# Recognition of a GmrSD domain protein by a minibinder

The target was a protein from Mycobacteriaceae that contains a GmrSD restriction endonuclease C-terminal domain.

Target sequence: MSRRRLARWTPVLAAAIGAVAWLHPGLAHDAGPSAFGTAQPAAVAAADIATLLGQVRVIDELPHVTGYQRGCGKDQACTFGPAWNDPLDRTGCDTRNRVLRNALQNVTYKPGTPDCKVTSGVLDPDPYTGQRIPFSSNGIQIDHRYPLARAYAAGAAQWDQQRRQIFANDLDELVAVSGPANRAKSDSGLDEWLPSFQPCTYIQRYLAVAVKYQLPITTAEQKTATATCSAASAPAAA

Starting binder, 69 residues: VLQAPFEGEGGDDEERQWESMTPPEQLRFLQAELAAAEAAGDEMAERKYERFLRRYLLDAADQGVSLEE

Predicted complex (target, then binder):
Amino acid sequence: MSRRRLARWTPVLAAAIGAVAWLHPGLAHDAGPSAFGTAQPAAVAAADIATLLGQVRVIDELPHVTGYQRGCGKDQACTFGPAWNDPLDRTGCDTRNRVLRNALQNVTYKPGTPDCKVTSGVLDPDPYTGQRIPFSSNGIQIDHRYPLARAYAAGAAQWDQQRRQIFANDLDELVAVSGPANRAKSDSGLDEWLPSFQPCTYIQRYLAVAVKYQLPITTAEQKTATATCSAASAPAAA
Amino acid sequence: VLQAPFEGEGGDDEERQWESMTPPEQLRFLQAELAAAEAAGDEMAERKYERFLRRYLLDAADQGVSLEE
Repeated sequence: MSRRRLARWTPVLAAAIGAVAWLHPGLAHDAGPSAFGTAQPAAVAAADIATLLGQVRVIDELPHVTGYQRGCGKDQACTFGPAWNDPLDRTGCDTRNRVLRNALQNVTYKPGTPDCKVTSGVLDPDPYTGQRIPFSSNGIQIDHRYPLARAYAAGAAQWDQQRRQIFANDLDELVAVSGPANRAKSDSGLDEWLPSFQPCTYIQRYLAVAVKYQLPITTAEQKTATATCSAASAPAAA
Repeated sequence: VLQAPFEGEGGDDEERQWESMTPPEQLRFLQAELAAAEAAGDEMAERKYERFLRRYLLDAADQGVSLEE
């Protein structure tokens, strides 16, 4: 039997086939390419989002949880570990550069750092605005789809730090985007910010991460996802 | 240390600017953002800054931080 994309076929990340292949969501990510590949699909089907909405946990409100500190300096909690340092990495390439090399077109690298330190390329389209952003503009940031502060309040406070660091470096969680759009997003949930470009693709990726790590969404987020994506993905001619 | 509203890679400059503000200045920044969202009728941004402001006030109370000028 062809081993072609055996893992690619289960829409459920674990146990879709009933096997006892327990992939704990925060501990079992591949340091390789994102499950979403290097380019985003042109459109996301409403059935895909409806499936994820049926799998994701839902809570009434995001709780208030103290102790979140992203910084790793003196007297800082370093809640998600040092930036771009993936505990599961076997390549020796930092996570920021791994995201960039997968996202950018026409990428070039620093000599002596083959296929790692990015020196040029273009983000086209920017997943959040649809615009073309040259790497040389310094206008590209790496965003956490499910925001770190939100994940901490929603359940990651209960994880050990290694699991939090694995989450923060997961290529399914990370995306190269417009810096200004990322700033506007901040640590917003789905009911507080959506990108201007392909909002249902954003919602699908957000929900996929939430399901993978068993993080909840709020009822307001569920409402927004349903309202935003059900009409846009009305059945194509069957 | 009161949490910044920003969550991104390029937050170094903005994070430093937030950290250079006093707590009353940080409070006024969040209030101004909420007022702008209300004036624009931007319901999503309004929900966002209402939540940021609530979190900020709870954190300030928890840490014993004065919000008075």

The site had two main regions. The binder's N-terminal loop lay across target residues Tyr68, Arg70, Trp84, Arg96 and Gln141, while its third helix faced an acidic target loop bearing Asp187, Asp191 and Glu192.

All structures and binding changes described here were computed, and none was checked by experiment. Each step mutated the baseline, meaning the best binder so far, and was compared with it.

## 1. p.Glu9Leu, p.Ala45Glu and p.Asp59Ala

Binder Glu9 lay against target Trp84 and Gln141 and formed a salt bridge with Arg96. Ala45 grazed target Glu192, and Asp59 hydrogen-bonded to His64. Predicted binding was greatly reduced, and the baseline stood. No reliable placement emerged, possibly because two polar interactions were removed while a negative charge was added beside the acidic loop.

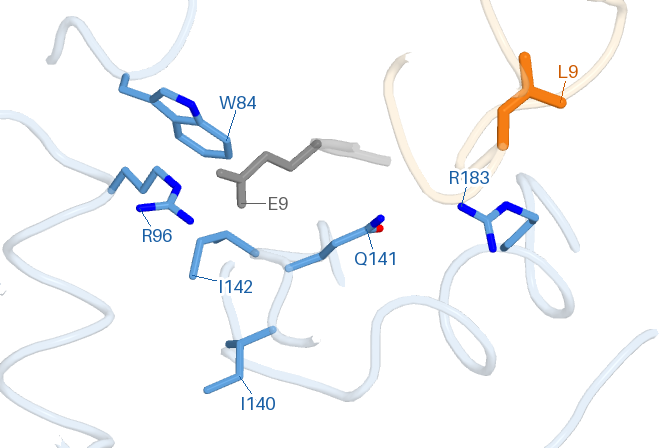
The p.Glu9Leu mutation overlaid on the earlier pose, with the old side chain gray, the new one orange, and target residues including Trp84, Arg96 and Gln141 blue. Dashes in these pictures mark polar contacts in a single prediction; the text follows the consensus of the predictions, so the two can differ.

## 2. p.Glu14Gln and p.Ala45Lys

Glu14, in the binder's first helix, made a salt bridge with target Arg183, while Ala45 skimmed Glu192. Predicted binding improved, and both mutations entered the baseline. Gln14 and Lys45 touched those partners only lightly, so direct contacts did not explain the gain. A less negative binder may have suited the acidic loop.

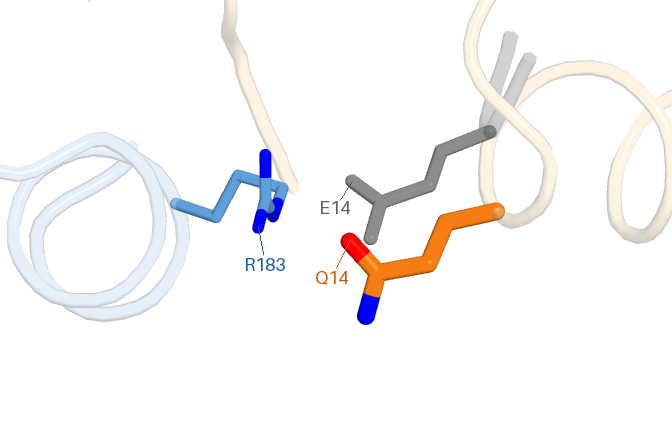
The p.Glu14Gln mutation beside target Arg183.

## 3. p.Glu9Ile, p.Lys45Tyr and p.Arg47Glu

Binder Glu9 paired with target Arg96 and hydrogen-bonded to the Ile142 backbone. Lys45 brushed Glu192, and Arg47 engaged both the carboxylate and backbone of Asp191. Predicted binding was sharply reduced, so the variant was discarded. Its pose was uncertain, but isoleucine could not replace a carboxylate, and Glu47 probably repelled Asp191.

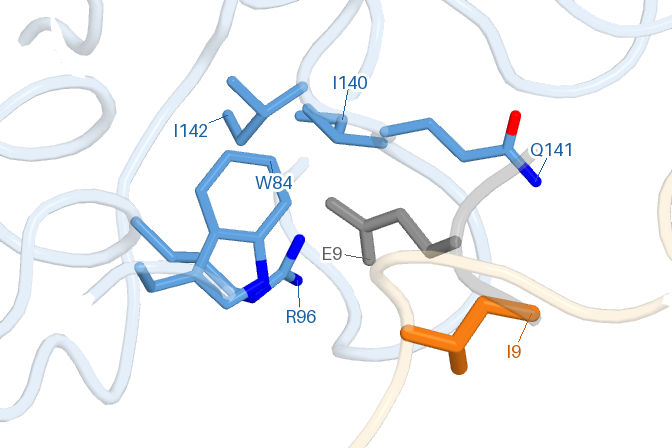
The p.Glu9Ile mutation with target Trp84, Arg96, Gln141 and Ile142.

## 4. p.Gly10Ala, p.Met44Phe and p.Phe52Ser

Binder Gly10 had no lasting partner, Met44 rested on target Asp191 through Leu194, and Phe52 grazed Ser186 and Asp187. This combination improved predicted binding and became the baseline.

Phe44 covered the same stretch, Ala10 just reached target Arg70, and Ser52 made no steady contact. Binder Asp12 gained a hydrogen bond to target Gln141, and Lys48 exchanged a hydrogen bond to the Ala184 backbone for a salt bridge with Asp187. Binder Glu7 settled against Asp187 but lost its bridge to Arg70. The gain may have come from this wider adjustment, and no single mutation could be credited.

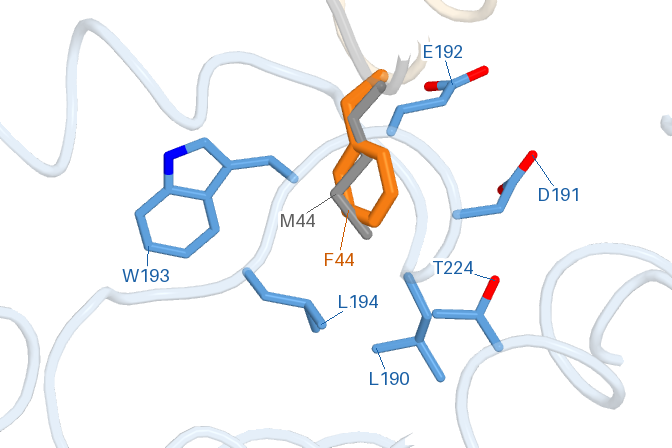
The p.Met44Phe mutation against target Asp191, Glu192, Trp193 and Leu194.

## 5. p.Phe44Ile, p.Arg47Met and p.Asp59Ser

In the binder's third helix, Phe44 covered target Asp191 through Leu194, Arg47 paired with Asp191, and Asp59 bonded to His64. The mutations greatly reduced predicted binding and were dropped. No dependable complex was obtained. Methionine could supply neither arginine's charge nor its hydrogen bonds, a plausible cause, although the other changes may have contributed.

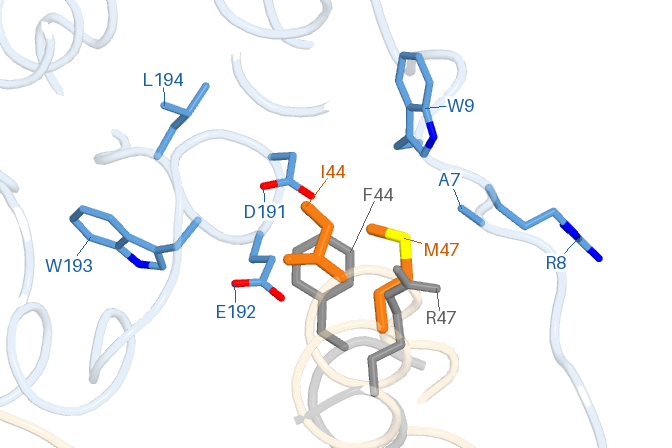
The p.Phe44Ile and p.Arg47Met mutations, with target residues including Asp191, Glu192 and Trp193.

## 6. p.Gln14Ser, p.Phe44Met and p.Tyr56Phe

Binder Gln14 leaned on target Arg183, Phe44 lay over Asp191 through Leu194, and Tyr56 had no stable partner. Predicted binding was essentially unchanged, and the baseline was retained. Ser14 only brushed Arg183, Phe56 made no steady contact, and Met44 covered the same residues as phenylalanine. That patch apparently accepted either hydrophobic side chain.

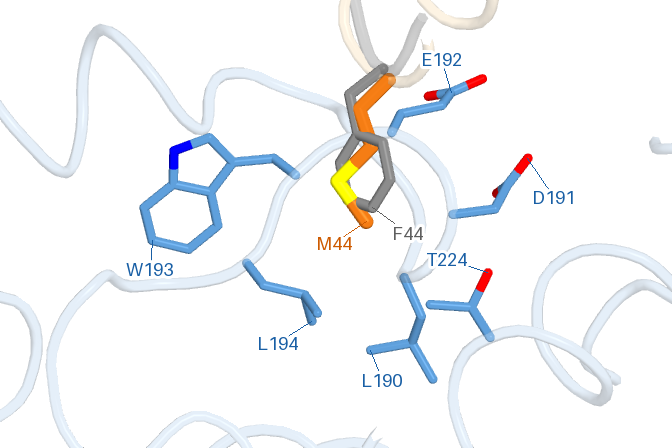
The p.Phe44Met mutation with target Asp191, Glu192, Trp193 and Leu194.

## 7. p.Glu9Arg, p.Arg47Met and p.Leu58His

Binder Glu9 and Arg47 formed salt bridges with target Arg96 and Asp191, respectively, and Leu58 rested on His64. Predicted binding was heavily reduced, leaving the baseline in place. His58 still met His64, but Arg9 lost steady contact and Met47 merely grazed Asp191 and Glu192. Binder Asp12 also let go of target Gln141 and Arg183. Repulsion from Arg96 probably compounded the loss of both bridges.

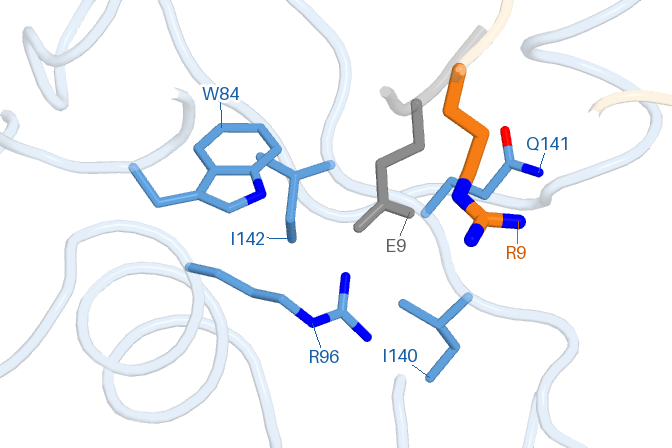
The p.Glu9Arg mutation with target Trp84, Arg96 and Gln141.

## 8. p.Val1Met, p.Phe6Tyr and p.Glu7Tyr

Binder Val1 skimmed target Gln69, and the Phe6 backbone bonded to Ser186. Glu7 nestled among Pro147, Leu148, Ser186 and Asp187, hydrogen-bonding to the Leu148 and Ala149 backbone. With predicted binding reduced, the variant was set aside.

Met1 had no steady partner and Tyr6 lay against target Tyr68, while Tyr7 only brushed Arg70, Arg183 and Ser186. Binder Glu9 also lost contact with Trp84. A bulky ring was probably a poor substitute for a carboxylate accepting backbone hydrogen bonds.

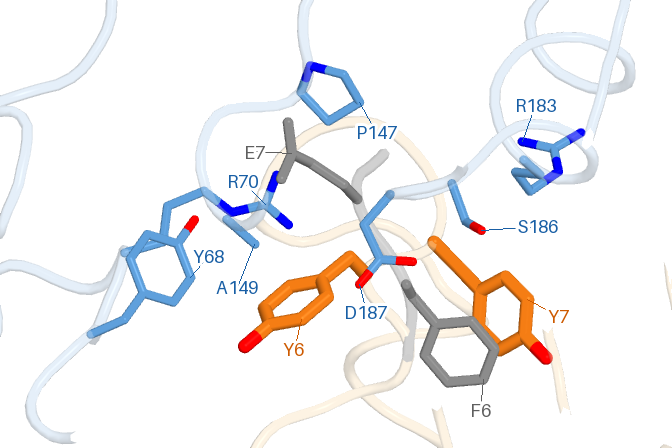
The p.Glu7Tyr and p.Phe6Tyr mutations near target Tyr68, Arg70, Pro147, Ala149 and Ser186.

## 9. p.Glu9Ser, p.Phe44Trp and p.Lys48Arg

Binder Glu9 contacted target Trp84, Arg96, Gln141 and Ile142, and Phe44 covered Asp191 through Leu194. Lys48 touched Ser186 and Glu192 and paired with Asp187. Predicted binding was reduced, and the baseline remained.

Trp44 additionally reached target Thr224, but Ser9 kept only Gln141, and Arg48 traded the Asp187 bridge for a hydrogen bond to the Ala184 backbone. The extra surface apparently did not repay two lost salt bridges.

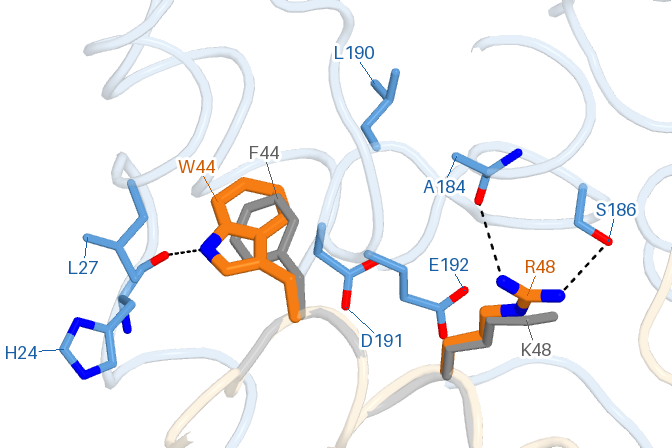
The p.Phe44Trp and p.Lys48Arg mutations near target Ala184, Ser186, Asp191 and Glu192, with the old binder overlaid on the new pose.

## 10. p.Glu7His, p.Gly8Tyr and p.Arg51Tyr

Binder Glu7 bonded to the target backbone at Leu148 and Ala149, and the Gly8 backbone bonded to Arg70. Arg51 bridged Asp187 and Glu192 despite the nearby positive charge of target Arg150. A large reduction in predicted binding ruled the variant out. It could not be placed with confidence, perhaps because rings crowded the binder's loop while Tyr51 left two acidic residues without their shared partner.

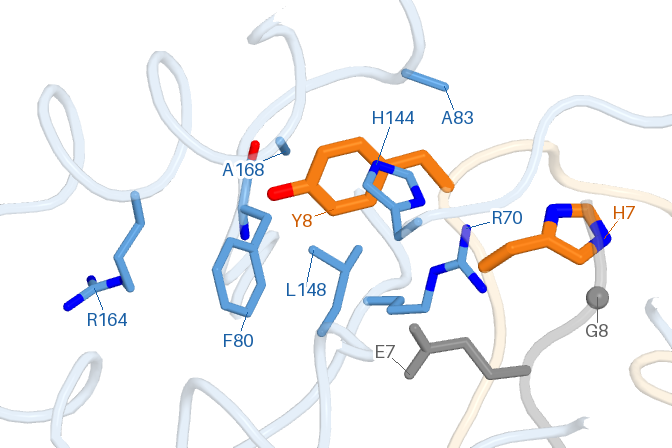
The p.Glu7His and p.Gly8Tyr mutations overlaid on the earlier pose, with target residues including Arg70, His144 and Leu148.

## 11. p.Ala4Ser, p.Glu15Asp and p.Tyr56Phe

Binder Ala4 lightly touched target Asp187, while Glu15 and Tyr56 had no steady partners. Predicted binding was improved, and all three mutations were carried forward.

Asp15 formed a salt bridge with target Arg70, and binder Glu7 gained a hydrogen bond to Tyr68. Ser4 still only grazed Asp187, and Phe56 remained without a partner. The shorter acid may have presented its charge better to Arg70, though its effect was not isolated.

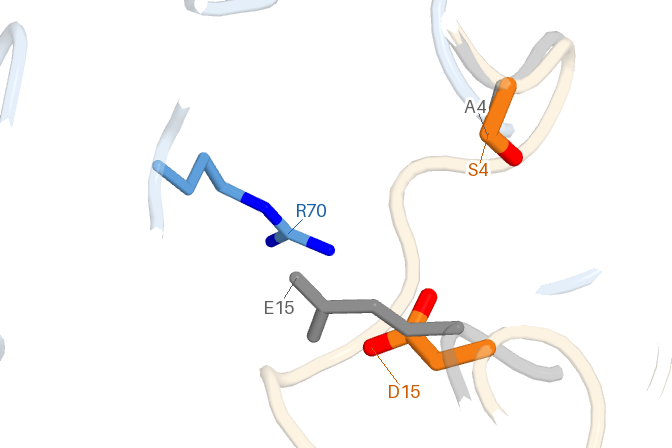
The p.Glu15Asp and p.Ala4Ser mutations, with target Arg70.

## 12. p.Glu7Pro, p.Asp12Tyr and p.Arg55Gln

Binder Glu7 bonded to target Tyr68, Leu148 and Ala149, Asp12 engaged Gln141 and Arg183, and Arg55 paired with Asp187. Predicted binding was greatly reduced, and none of the mutations was kept.

The binder shifted: Pro7 and Tyr12 made no lasting contacts, and Gln55 skimmed target Leu62 through His64. Binder Phe6 moved onto target Ala83 and Trp84, while Glu9 lost its bridge to Arg96. Removing three charged anchors probably let the loop slip.

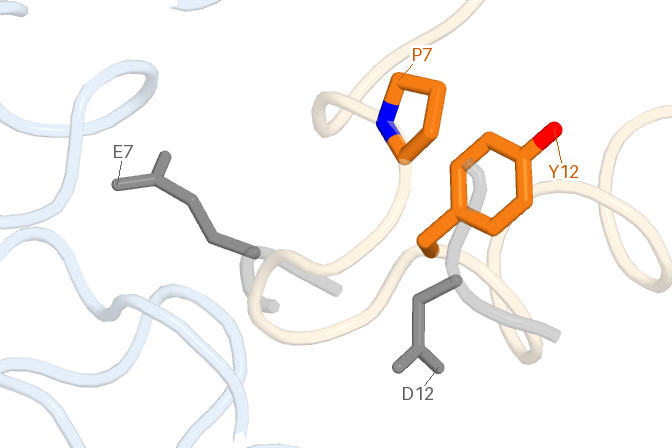
The p.Glu7Pro and p.Asp12Tyr mutations, with the old binder overlaid on the new pose and no target residue near enough to draw.

## 13. p.Val1Ser, p.Ser4Asn and p.Arg51Glu

Binder Val1 and Ser4 brushed target Gln69 and Asp187, respectively, whereas Arg51 bridged Asp187 and Glu192. The baseline stood, as predicted binding was steeply reduced. No trustworthy pose was found. Charge reversal between two carboxylates was the likeliest cause, and any attraction to target Arg150 apparently did not compensate.

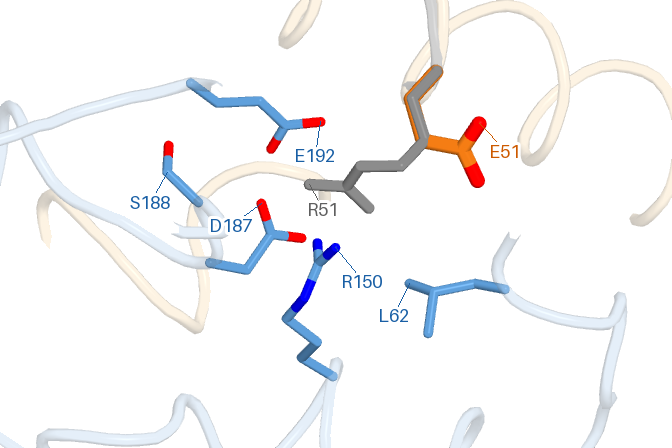
The p.Arg51Glu mutation overlaid on the earlier pose, with target Arg150, Asp187 and Glu192.

## 14. p.Gln14Leu, p.Arg47Lys and p.Arg51Tyr

Binder Gln14 lay against target Arg183, Arg47 held Asp191, and Arg51 held Asp187 and Glu192. Predicted binding was greatly reduced, and the variant was abandoned. Its placement was unresolved. Lysine preserved the charge but not arginine's broad hydrogen-bonding group; however, the loss of Arg51 might alone have explained the result.

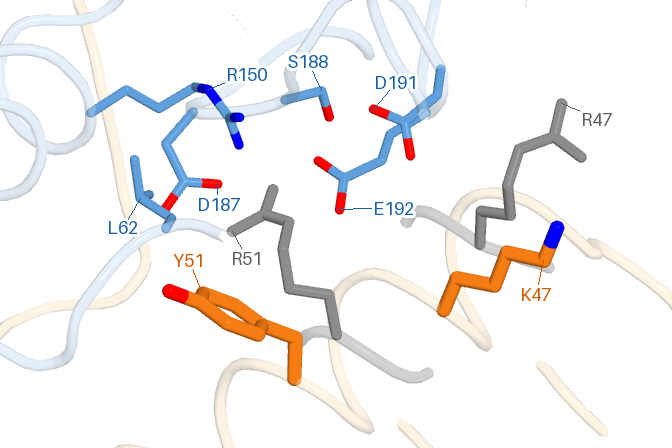
The p.Arg51Tyr and p.Arg47Lys mutations near target Arg150, Asp187, Asp191 and Glu192.

## 15. p.Glu9Asp and p.Gln14Ala

Binder Glu9 rested on target Trp84, paired with Arg96 and bonded to Gln141 and Ile142, while Gln14 touched Arg183. The pair reduced predicted binding and was not adopted.

Asp9 retained the salt bridge and the Ile142 bond but no longer reached Trp84. Ala14 lost Arg183, and binder Asp15 lost its bridge to Arg70. Side-chain length therefore seemed to matter alongside charge, although either shortening could have been responsible.

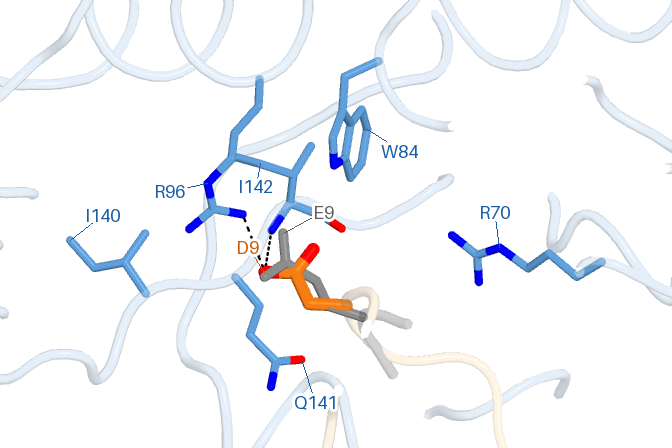
The p.Glu9Asp mutation with target Trp84, Arg96, Gln141 and Ile142.

## 16. p.Pro5His, p.Asp12Gln and p.Leu58Tyr

Binder Pro5 grazed target Ser186 and Asp187, Asp12 engaged Gln141 and Arg183, and Leu58 leaned on His64. Predicted binding was much reduced, so the baseline was kept.

The His5 backbone bonded to Ser186 and Asp187, and Tyr58 still met His64, but Gln12 had no steady partner. Binder Asp62 also lost its contacts with target His64 and Thr66. The new backbone bonds probably could not offset these losses.

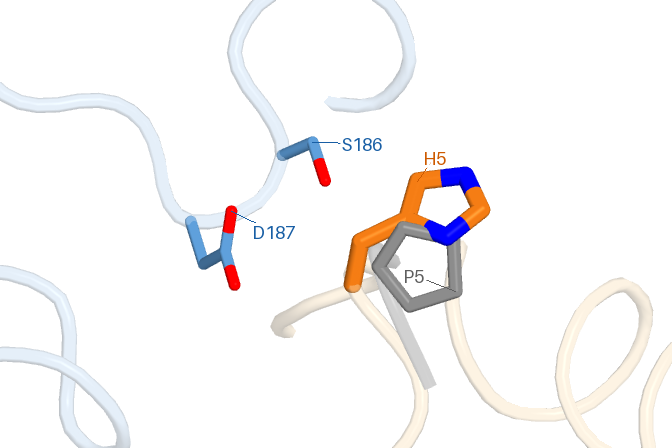
The p.Pro5His mutation beside target Ser186 and Asp187.

## What the target wants from a binder

The best design was that of step 11, which combined p.Ala4Ser, p.Gly10Ala, p.Glu14Gln, p.Glu15Asp, p.Met44Phe, p.Ala45Lys, p.Phe52Ser and p.Tyr56Phe. Its modelled interface was confident, and its predicted binding was greatly improved over the start.

Final sequence: VLQSPFEGEAGDDQDRQWESMTPPEQLRFLQAELAAAEAAGDEFKERKYERSLRRFLLDAADQGVSLEE

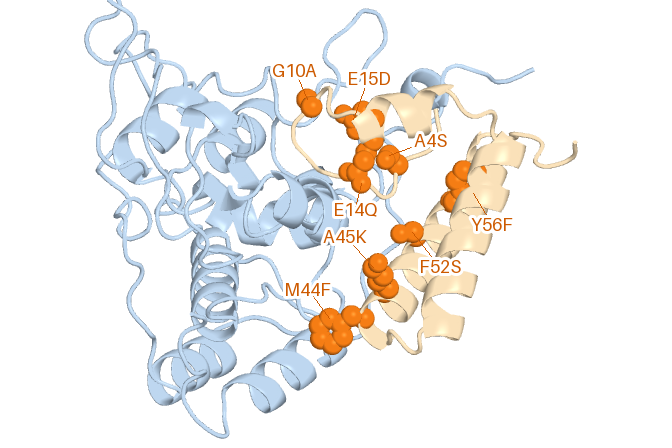
The final complex, with the target pale blue, the binder pale orange, and side chains that differ from the start as orange spheres.

The predictions favored acidic side chains in and just after the binder's N-terminal loop: Glu7 for the target backbone at Leu148 and Ala149, Glu9 for Arg96 and Trp84, Asp12 for Gln141 and Arg183, and Asp15 for Arg70.

Along the third helix, they favored positive charges facing the target's acidic loop: Arg47 for Asp191, Arg51 for Asp187 and Glu192, and Lys48 and Arg55 for Asp187. Position 44 suited phenylalanine or methionine over target Trp193 and Leu194, while binder Leu58, Asp59 and Asp62 met His64 at the edge.

Every variant that replaced binder Glu7, Glu9, Asp12, Arg47 or Arg51 had reduced predicted binding, though each carried other mutations too. The predictions thus argued against reversing, neutralizing or shortening these side chains, and favored refining the positions around them.